A tyrosine on one of the target's helices was the landmark of this binding site, offering an aromatic ring for packing and a hydroxyl group for hydrogen bonding. The target was the adenylate kinase isoenzyme 6 homolog from Saccharomycetales, and the binder was a nanobody. All structures and binding effects described here were computed, and none was measured.

Target sequence: MSKSRRYQPNLLITGTPGCGKSTTCELLQRRLPEYKYYNISDFAKEHDCYDGYDKGRKSHIVDEDKLLDELEPLLRQGKSIIDWHVNDVFPERLIDLVAVLRCDNSVLYDRLHGRKYHDTKIEENMDAEIMGVVLQDALESYAKEIVVELQSDTTEQMDANVDRIVDWQKMWLEQHEDGVTNELEDKQRNSDESGSESNDNEDDPEDANSPDDEFSESESESQE

Starting nanobody: QVQLQESGGGLVQPGGSLRLSCAASGRTDSTLTMSWFRQAPGKEREFVAVAFVSSGRTFYADSVQGRFTVSRDDAKNTVYLQMNSLKPEDTAVYYCAIFIEEDPDRVEDYWGQGTQVTVSA

Computed backbone of the complex, before any changes:
Amino acid sequence: MSKSRRYQPNLLITGTPGCGKSTTCELLQRRLPEYKYYNISDFAKEHDCYDGYDKGRKSHIVDEDKLLDELEPLLRQGKSIIDWHVNDVFPERLIDLVAVLRCDNSVLYDRLHGRKYHDTKIEENMDAEIMGVVLQDALESYAKEIVVELQSDTTEQMDANVDRIVDWQKMWLEQHEDGVTNELEDKQRNSDESGSESNDNEDDPEDANSPDDEFSESESESQE
Amino acid sequence: QVQLQESGGGLVQPGGSLRLSCAASGRTDSTLTMSWFRQAPGKEREFVAVAFVSSGRTFYADSVQGRFTVSRDDAKNTVYLQMNSLKPEDTAVYYCAIFIEEDPDRVEDYWGQGTQVTVSA
Repeated sequence: MSKSRRYQPNLLITGTPGCGKSTTCELLQRRLPEYKYYNISDFAKEHDCYDGYDKGRKSHIVDEDKLLDELEPLLRQGKSIIDWHVNDVFPERLIDLVAVLRCDNSVLYDRLHGRKYHDTKIEENMDAEIMGVVLQDALESYAKEIVVELQSDTTEQMDANVDRIVDWQKMWLEQHEDGVTNELEDKQRNSDESGSESNDNEDDPEDANSPDDEFSESESESQE
Repeated sequence: QVQLQESGGGLVQPGGSLRLSCAASGRTDSTLTMSWFRQAPGKEREFVAVAFVSSGRTFYADSVQGRFTVSRDDAKNTVYLQMNSLKPEDTAVYYCAIFIEEDPDRVEDYWGQGTQVTVSA
């Protein structure tokens, strides 16, 4: 039985590959130890959420419908830290904060090289970060009030970013003591009656957008 | 095995210019992307510039954007770094690097010995 409301936020940590998402999420989970960390690349592998393999990019093609079928019931519970560079696939109603990590060129190149990416993949990620593709996707998919841009070049900045997210989570709890609805059809300005917690069933969204694992479809994302 | 040889470093006044070069030799079955890095005393190595072989695109660290220009001579397997408007904070050992994919899961690093650049009044 899926919950109709959540009483803890879902925190989406996103950014170009190499901007420090995993490190930030691990630090954040140490501060919020009751939160469940979902690395979506790992989640998709563990739950076999693939629809083929792209030999040109040497990556699996994520089946977004399968991904959301497995993930959405978990997000309805709240208390989630979500880690993925693709941020426009999650239902807006289930995401409470979108933190977009940013990197300077010098930091990004070093980190991507440390990941042993080949030239084409490094170049694509550097272009995407310069053009702000992940930030633009977030701003187009979510209300501006929940999208925050965080510089992530240094360990000190990462620690400060985690502090800001934790502070935001505390403030969210104070502002939503009655929780927030998980329901898609509940988009009215809260005039809908939420006085009783409900275990009502809900419809799942069915539409798929299927970017690659660690790249969205980069040719449409502003390669020159 | 690939070997990298940097040259062109030296002592220069603030506002001055230097041109570094890096020649690759050895097993060069194909044209390889060569990158510039630098390391100042007591600091971690940092990326400076790259000219990608696949596209010809160039990328620069924010701190050198507009002052440094990277270029390639594919016939000689040589990369150049033209450094203009040099500042004391550009003082470092400059390294040339190549990263070769041996197979899908393994990339091997090749580094030159470095060339010292000192910018001092």

Residues were numbered sequentially along each chain, without an antibody numbering scheme. The target's tyrosine, Tyr109, met the nanobody's Ser35, Phe37, Phe47 and Val50. Nearby, CDR2 lay against a helical stretch carrying the target's acidic Asp119, Glu123 and Asp127 and nonpolar Ile122, Met126 and Ile130. CDR3 reached the target's His113 and Lys116. Each trial altered the nanobody and was compared with the parent sequence, the best design up to that point.

## Trial 1: CDR2 aromatics

Phe52Val and Phe59Tyr together lowered computed binding. The parent's Phe52 had rested on the target's Asp119, Ile122 and Glu123, and Phe59 on Glu123, Met126, Asp127 and Ile130. The variant could not be placed reliably. Valine may have been too short to replace a ring, although the added hydroxyl at position 59 could also have contributed.

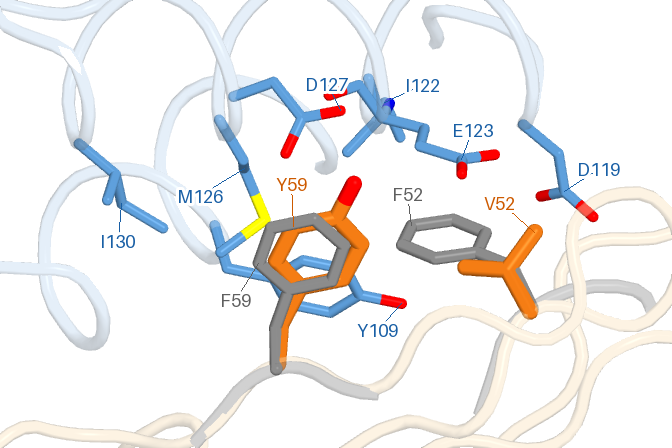
Phe52Val and Phe59Tyr overlaid on the parent's pose near target Ile122, Glu123 and Met126, with old side chains gray, new ones orange and target residues blue. The close-ups each come from a single predicted structure, whose polar contacts are dashed; the text goes by what most predictions agree on, which may be fewer bonds.

## Trial 2: Positions 50 and 59

With Val50Ile and Phe59Tyr, both in CDR2, the design ranked lower. Val50 had packed against the target's Tyr109, and isoleucine's extra carbon may have crowded that ring. No dependable pose emerged, and the two replacements could not be judged separately.

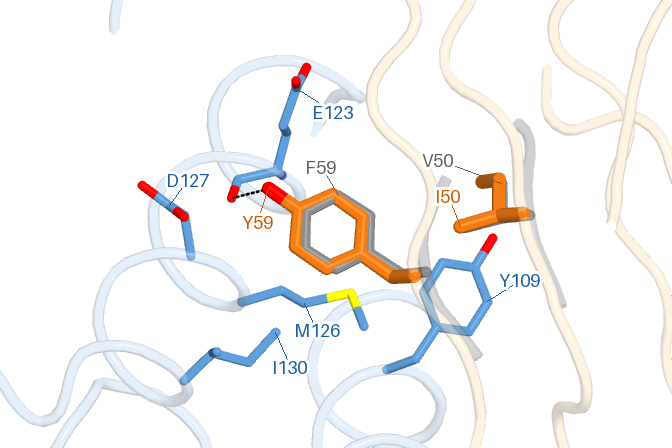
Val50Ile and Phe59Tyr with target Tyr109, Glu123, Met126, Asp127 and Ile130.

## Trial 3: Positions 59 and 109

Phe59Leu in CDR2 and Asp109Ser in CDR3 made the modelled interaction stronger. Leu59 kept only the contact with the target's Met126, a suitable partner for an aliphatic side chain. Ser109 gave up aspartate's salt bridge to the target's Lys116 and merely grazed that residue and His113.

Elsewhere, the nanobody's Leu32 and Phe37 gained packing against the target's Asp119 and Asp110, and Phe47 formed a backbone hydrogen bond with Ser106, while Thr33 and Ser35 lost hydrogen bonds. The benefit may have come from this resettling. Both replacements entered the parent sequence.

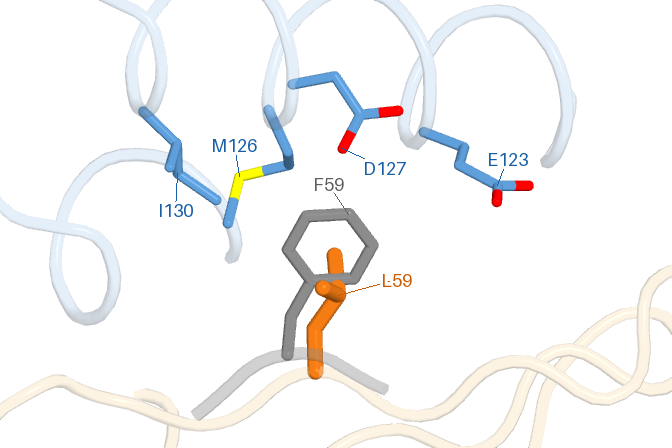
Phe59Leu beside target Glu123, Met126, Asp127 and Ile130.

## Trial 4: Late CDR3

Ser109Gly alone was predicted to diminish binding. The serine had only brushed the target's His113 and Lys116, so lost contacts hardly explained why the variant's pose was uncertain. Glycine permits more backbone conformations and may have loosened this end of CDR3.

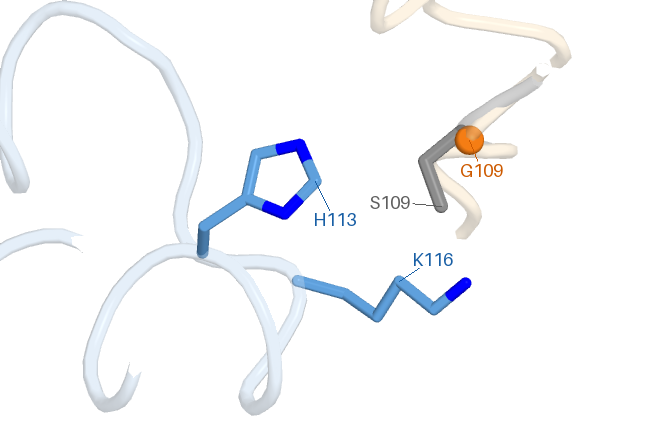
Ser109Gly overlaid on the parent's pose near target His113 and Lys116.

## Trial 5: The middle of CDR3

Computed binding went up with Pro104Glu. Neither proline nor glutamate made lasting contact with the target. The neighboring Asp105 gained packing against the target's Lys58, while the nanobody's Phe47 lost its backbone hydrogen bond. Removing proline's constraint may have let the loop settle differently, but the contacts offered no clear explanation. Glu104 was carried forward.

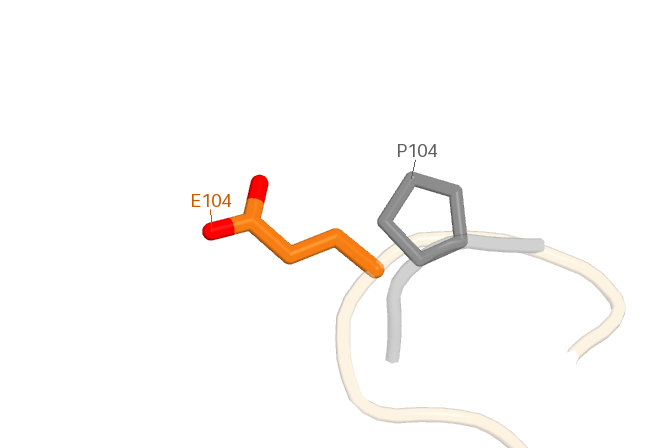
Pro104Glu, with no target residue close enough to be drawn.

## Trial 6: Along CDR3

The combination of Phe99Leu, Ile100Val and Asp105Gly was superior by the score. Phe99 had touched the target's His113, Lys116, Tyr117 and Ile122, whereas leucine touched only His113. Position 100 had no persistent contact before or after. Gly105 surrendered aspartate's packing and salt bridge with the target's Lys58 and lay lightly against His118.

Meanwhile, the nanobody's Thr33 and Ser35 gained packing against the target's Asp119 and Tyr109, and the Phe47 backbone bond returned. Smaller CDR3 side chains perhaps allowed a closer fit elsewhere. All three joined the parent sequence, though none could be credited individually.

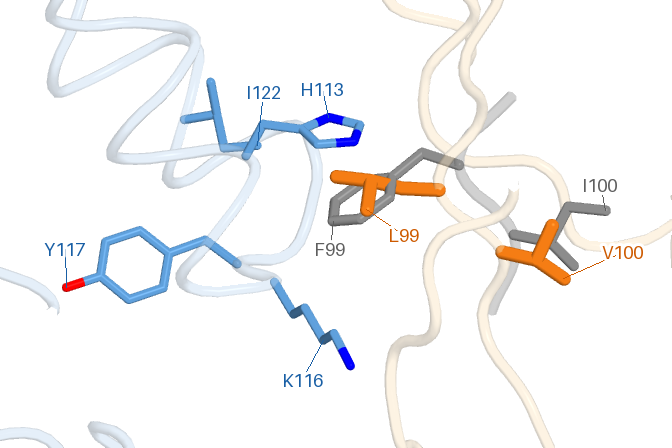
Phe99Leu and Ile100Val near target His113, Lys116, Tyr117 and Ile122.

## Trial 7: Facing the acidic helix

Leu32Ile in CDR1, with Ser54Phe and Arg57Gln in CDR2, weakened the modelled interaction. Ile32 preserved leucine's packing against the target's His118 and Asp119. Ser54 had hydrogen bonded to Asp119 through both backbone and side chain, but phenylalanine scarcely reached it. Gln57 still packed against the target's Glu123, yet traded arginine's salt bridges with Glu123 and Asp127 for a hydrogen bond to Asp127. These carboxylates probably favored the original hydroxyl and positive charge.

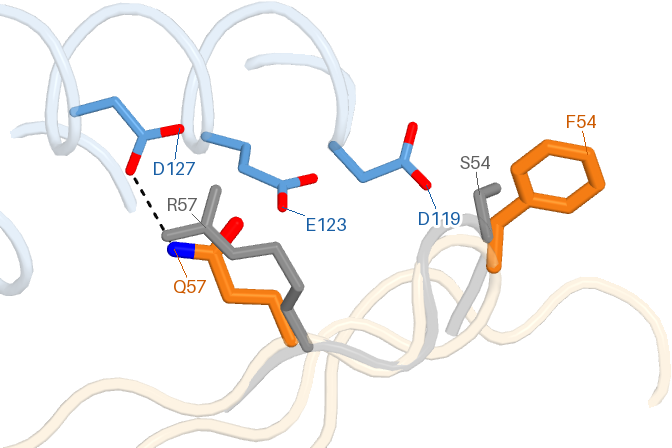
Ser54Phe and Arg57Gln opposite target Asp119, Glu123 and Asp127.

## Trial 8: Two serines

Ser35Met in CDR1 and Ser54Arg in CDR2 sent computed binding sharply down. Met35 lost serine's packing against the target's Tyr109 and only skimmed Asn105. Arg54 exchanged serine's hydrogen bonds to the target's Asp119 for a salt bridge, and hydrogen bonded to Tyr109. However, the nanobody's Thr33 lost contact with both residues, and Leu32 left the target's His118. The longer side chains apparently disturbed a close fit, despite the complementary charge.

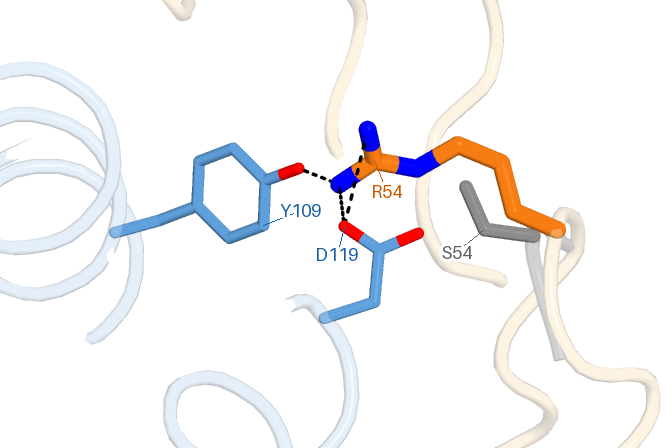
Ser54Arg near target Tyr109 and Asp119, with the parent laid onto the new pose.

## Trial 9: Positions 33 and 105

The variant carrying Thr33Asn in CDR1 and Gly105Thr in CDR3 ranked far lower. Thr33 had hydrogen bonded to the target's Tyr109 and packed against Asp119, while Gly105 had just grazed His118. No trustworthy pose was found. Asparagine may have missed threonine's bonding geometry, or a branched residue at position 105 may have strained the loop.

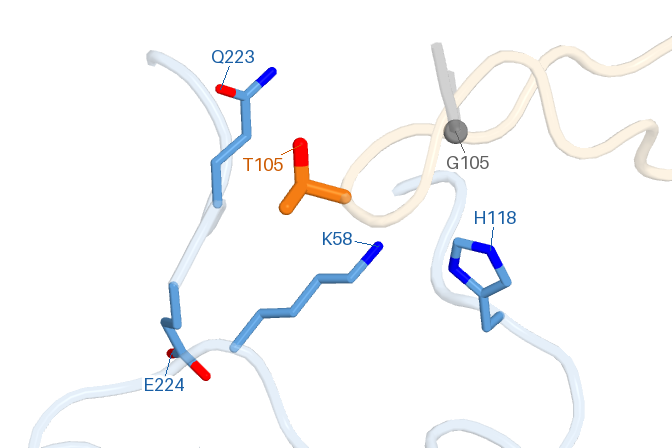
Gly105Thr overlaid on the parent's pose near target Lys58, His118, Gln223 and Glu224.

## Trial 10: CDR2 and late CDR3

Val53Pro and Ser55Lys in CDR2, with Ser109Gly in CDR3, were predicted to diminish binding greatly. Ser55 had hydrogen bonded to the target's Glu123, whereas Val53 and Ser109 had made only glancing contacts. The variant's placement was unresolved. Gly109 had already been unfavorable alone, and proline's rigidity or lysine's length may have added to the cost.

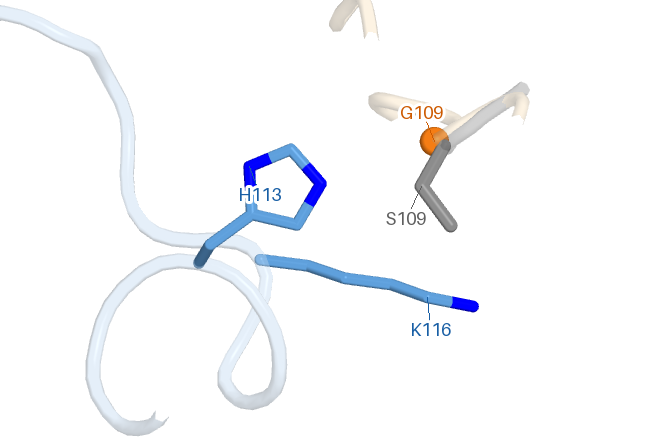
Ser109Gly overlaid on the parent's pose beside target His113 and Lys116.

## Trial 11: Aromatics across the loops

Leu32Phe, Leu59Tyr and Glu108Phe gave a design that was inferior by the score. Leu59, by then touching the target's Met126 and Ile130, became a tyrosine that also packed against and hydrogen bonded to Glu123 and Asp127. However, Phe32 lost leucine's hold on the target's His118 and Asp119, and Phe108 lost glutamate's salt bridge to Lys116. The nanobody's Thr33 also switched its hydrogen bond from Tyr109 to Asp119. The losses seemingly outweighed the new contacts, though tyrosine itself may have been no help.

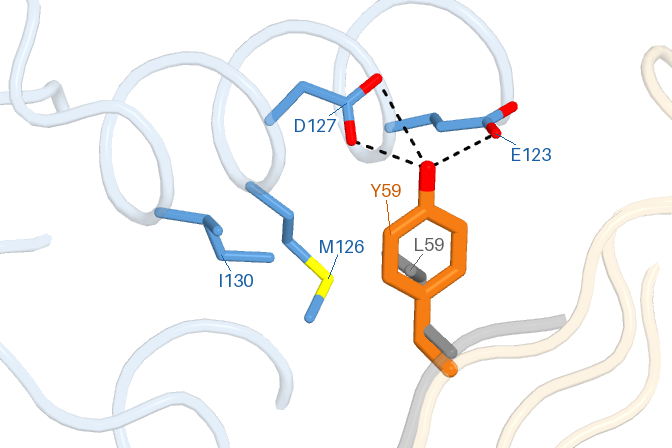
Leu59Tyr against target Glu123, Met126, Asp127 and Ile130.

## Trial 12: Beside the target's tyrosine

Val50Phe alone made the modelled interaction much weaker. Valine had fitted against the target's Tyr109, and the variant had no convincing pose. Together with the earlier isoleucine variant, this suggested little spare room at this CDR2 position.

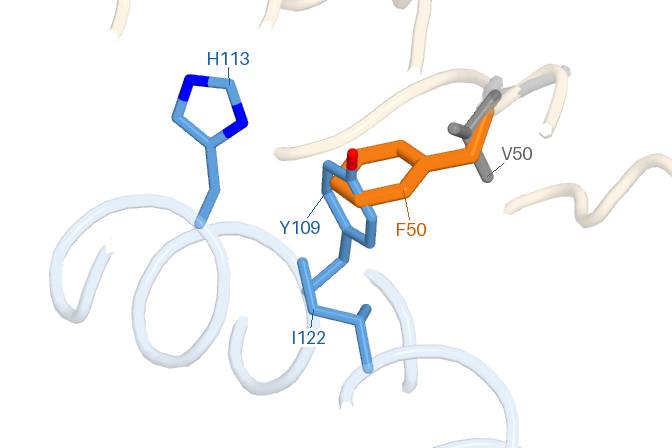
Val50Phe overlaid on the parent's pose near target Tyr109, His113 and Ile122.

## Trial 13: Charges in CDR1 and CDR3

Computed binding fell steeply with Thr33Asp, Leu99Arg and Ser109Asp. Asp33 lost threonine's hydrogen bond to the target's Tyr109 and put a negative charge beside Asp119. Arg99 stayed against the target's His113, adding a salt bridge to Asp119 and a hydrogen bond to the Tyr117 backbone. Asp109 restored the bridge to the target's Lys116. Yet the nanobody's Ser35 and Phe52 both lost their packing against Tyr109. Charge repulsion and a looser grip on that ring plausibly outweighed the new ion pairs.

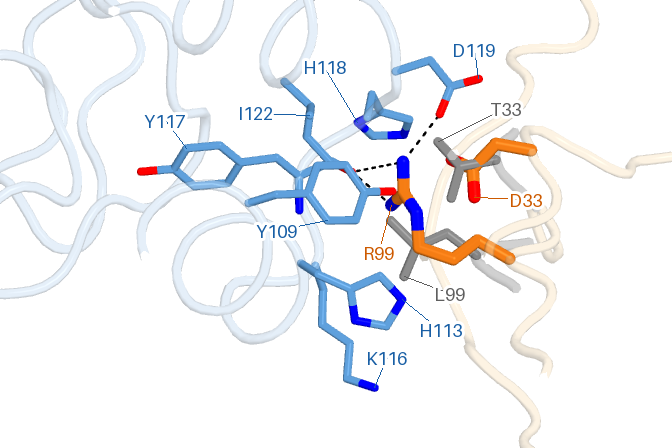
Thr33Asp and Leu99Arg among target Tyr109, His113, Tyr117 and Asp119.

## Trial 14: Charges in CDR2

Val50Glu with Arg57Gly ranked far below the parent sequence. Glutamate replaced a nonpolar neighbor of the target's Tyr109, and glycine removed the side chain that had paired with Glu123 and Asp127. No reliable pose was obtained. Burying a carboxylate and losing salt bridges were both plausible costs.

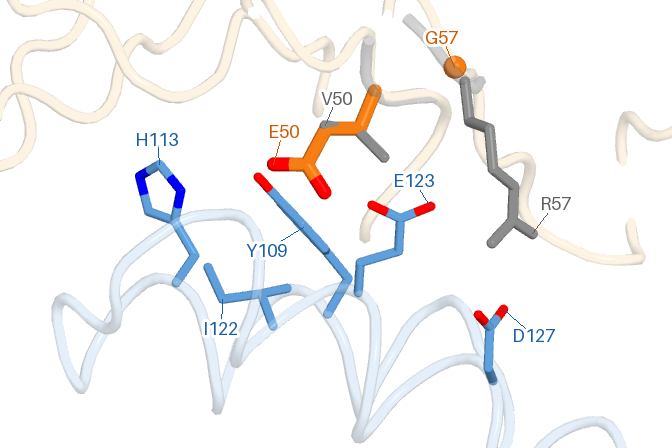
Val50Glu and Arg57Gly overlaid on the parent's pose near target Tyr109, Glu123 and Asp127.

## What the predictions favored

The best design came from trial 6 and carried Phe59Leu, Phe99Leu, Ile100Val, Pro104Glu, Asp105Gly and Asp109Ser. It ranked far higher than the starting nanobody, and its interface was modelled with confidence.

Final nanobody: QVQLQESGGGLVQPGGSLRLSCAASGRTDSTLTMSWFRQAPGKEREFVAVAFVSSGRTLYADSVQGRFTVSRDDAKNTVYLQMNSLKPEDTAVYYCAILVEEDEGRVESYWGQGTQVTVSA

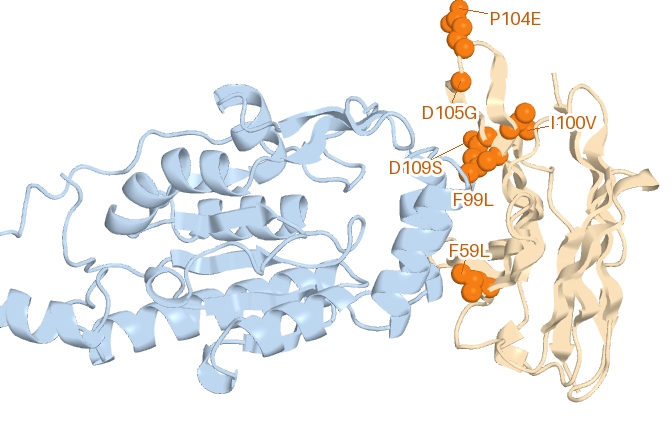
The final complex, with the target pale blue, the nanobody pale orange and side chains that differ from the start as orange spheres.

The predictions favored enclosing the target's Tyr109 with the nanobody's aromatic Phe37, Phe47 and Phe52, compact Ser35 and Val50, and hydrogen-bonding Thr33. Along the acidic helix, they favored small hydroxyl side chains at nanobody positions 54 and 55 and arginine at 57. Leucines at positions 32, 59 and 99 suited the target's His118, Met126 and His113, respectively, while the nanobody's Glu108 paired with Lys116.

The clearest things to avoid, each tested alone, were a bulky ring at nanobody position 50 and glycine at 109. Combined replacements also argued against an acid facing the target's Asp119, long side chains at nanobody positions 35 and 54, and loss of the charge at 57. Added salt bridges did not raise predicted binding when the fit around the target's Tyr109 was disturbed.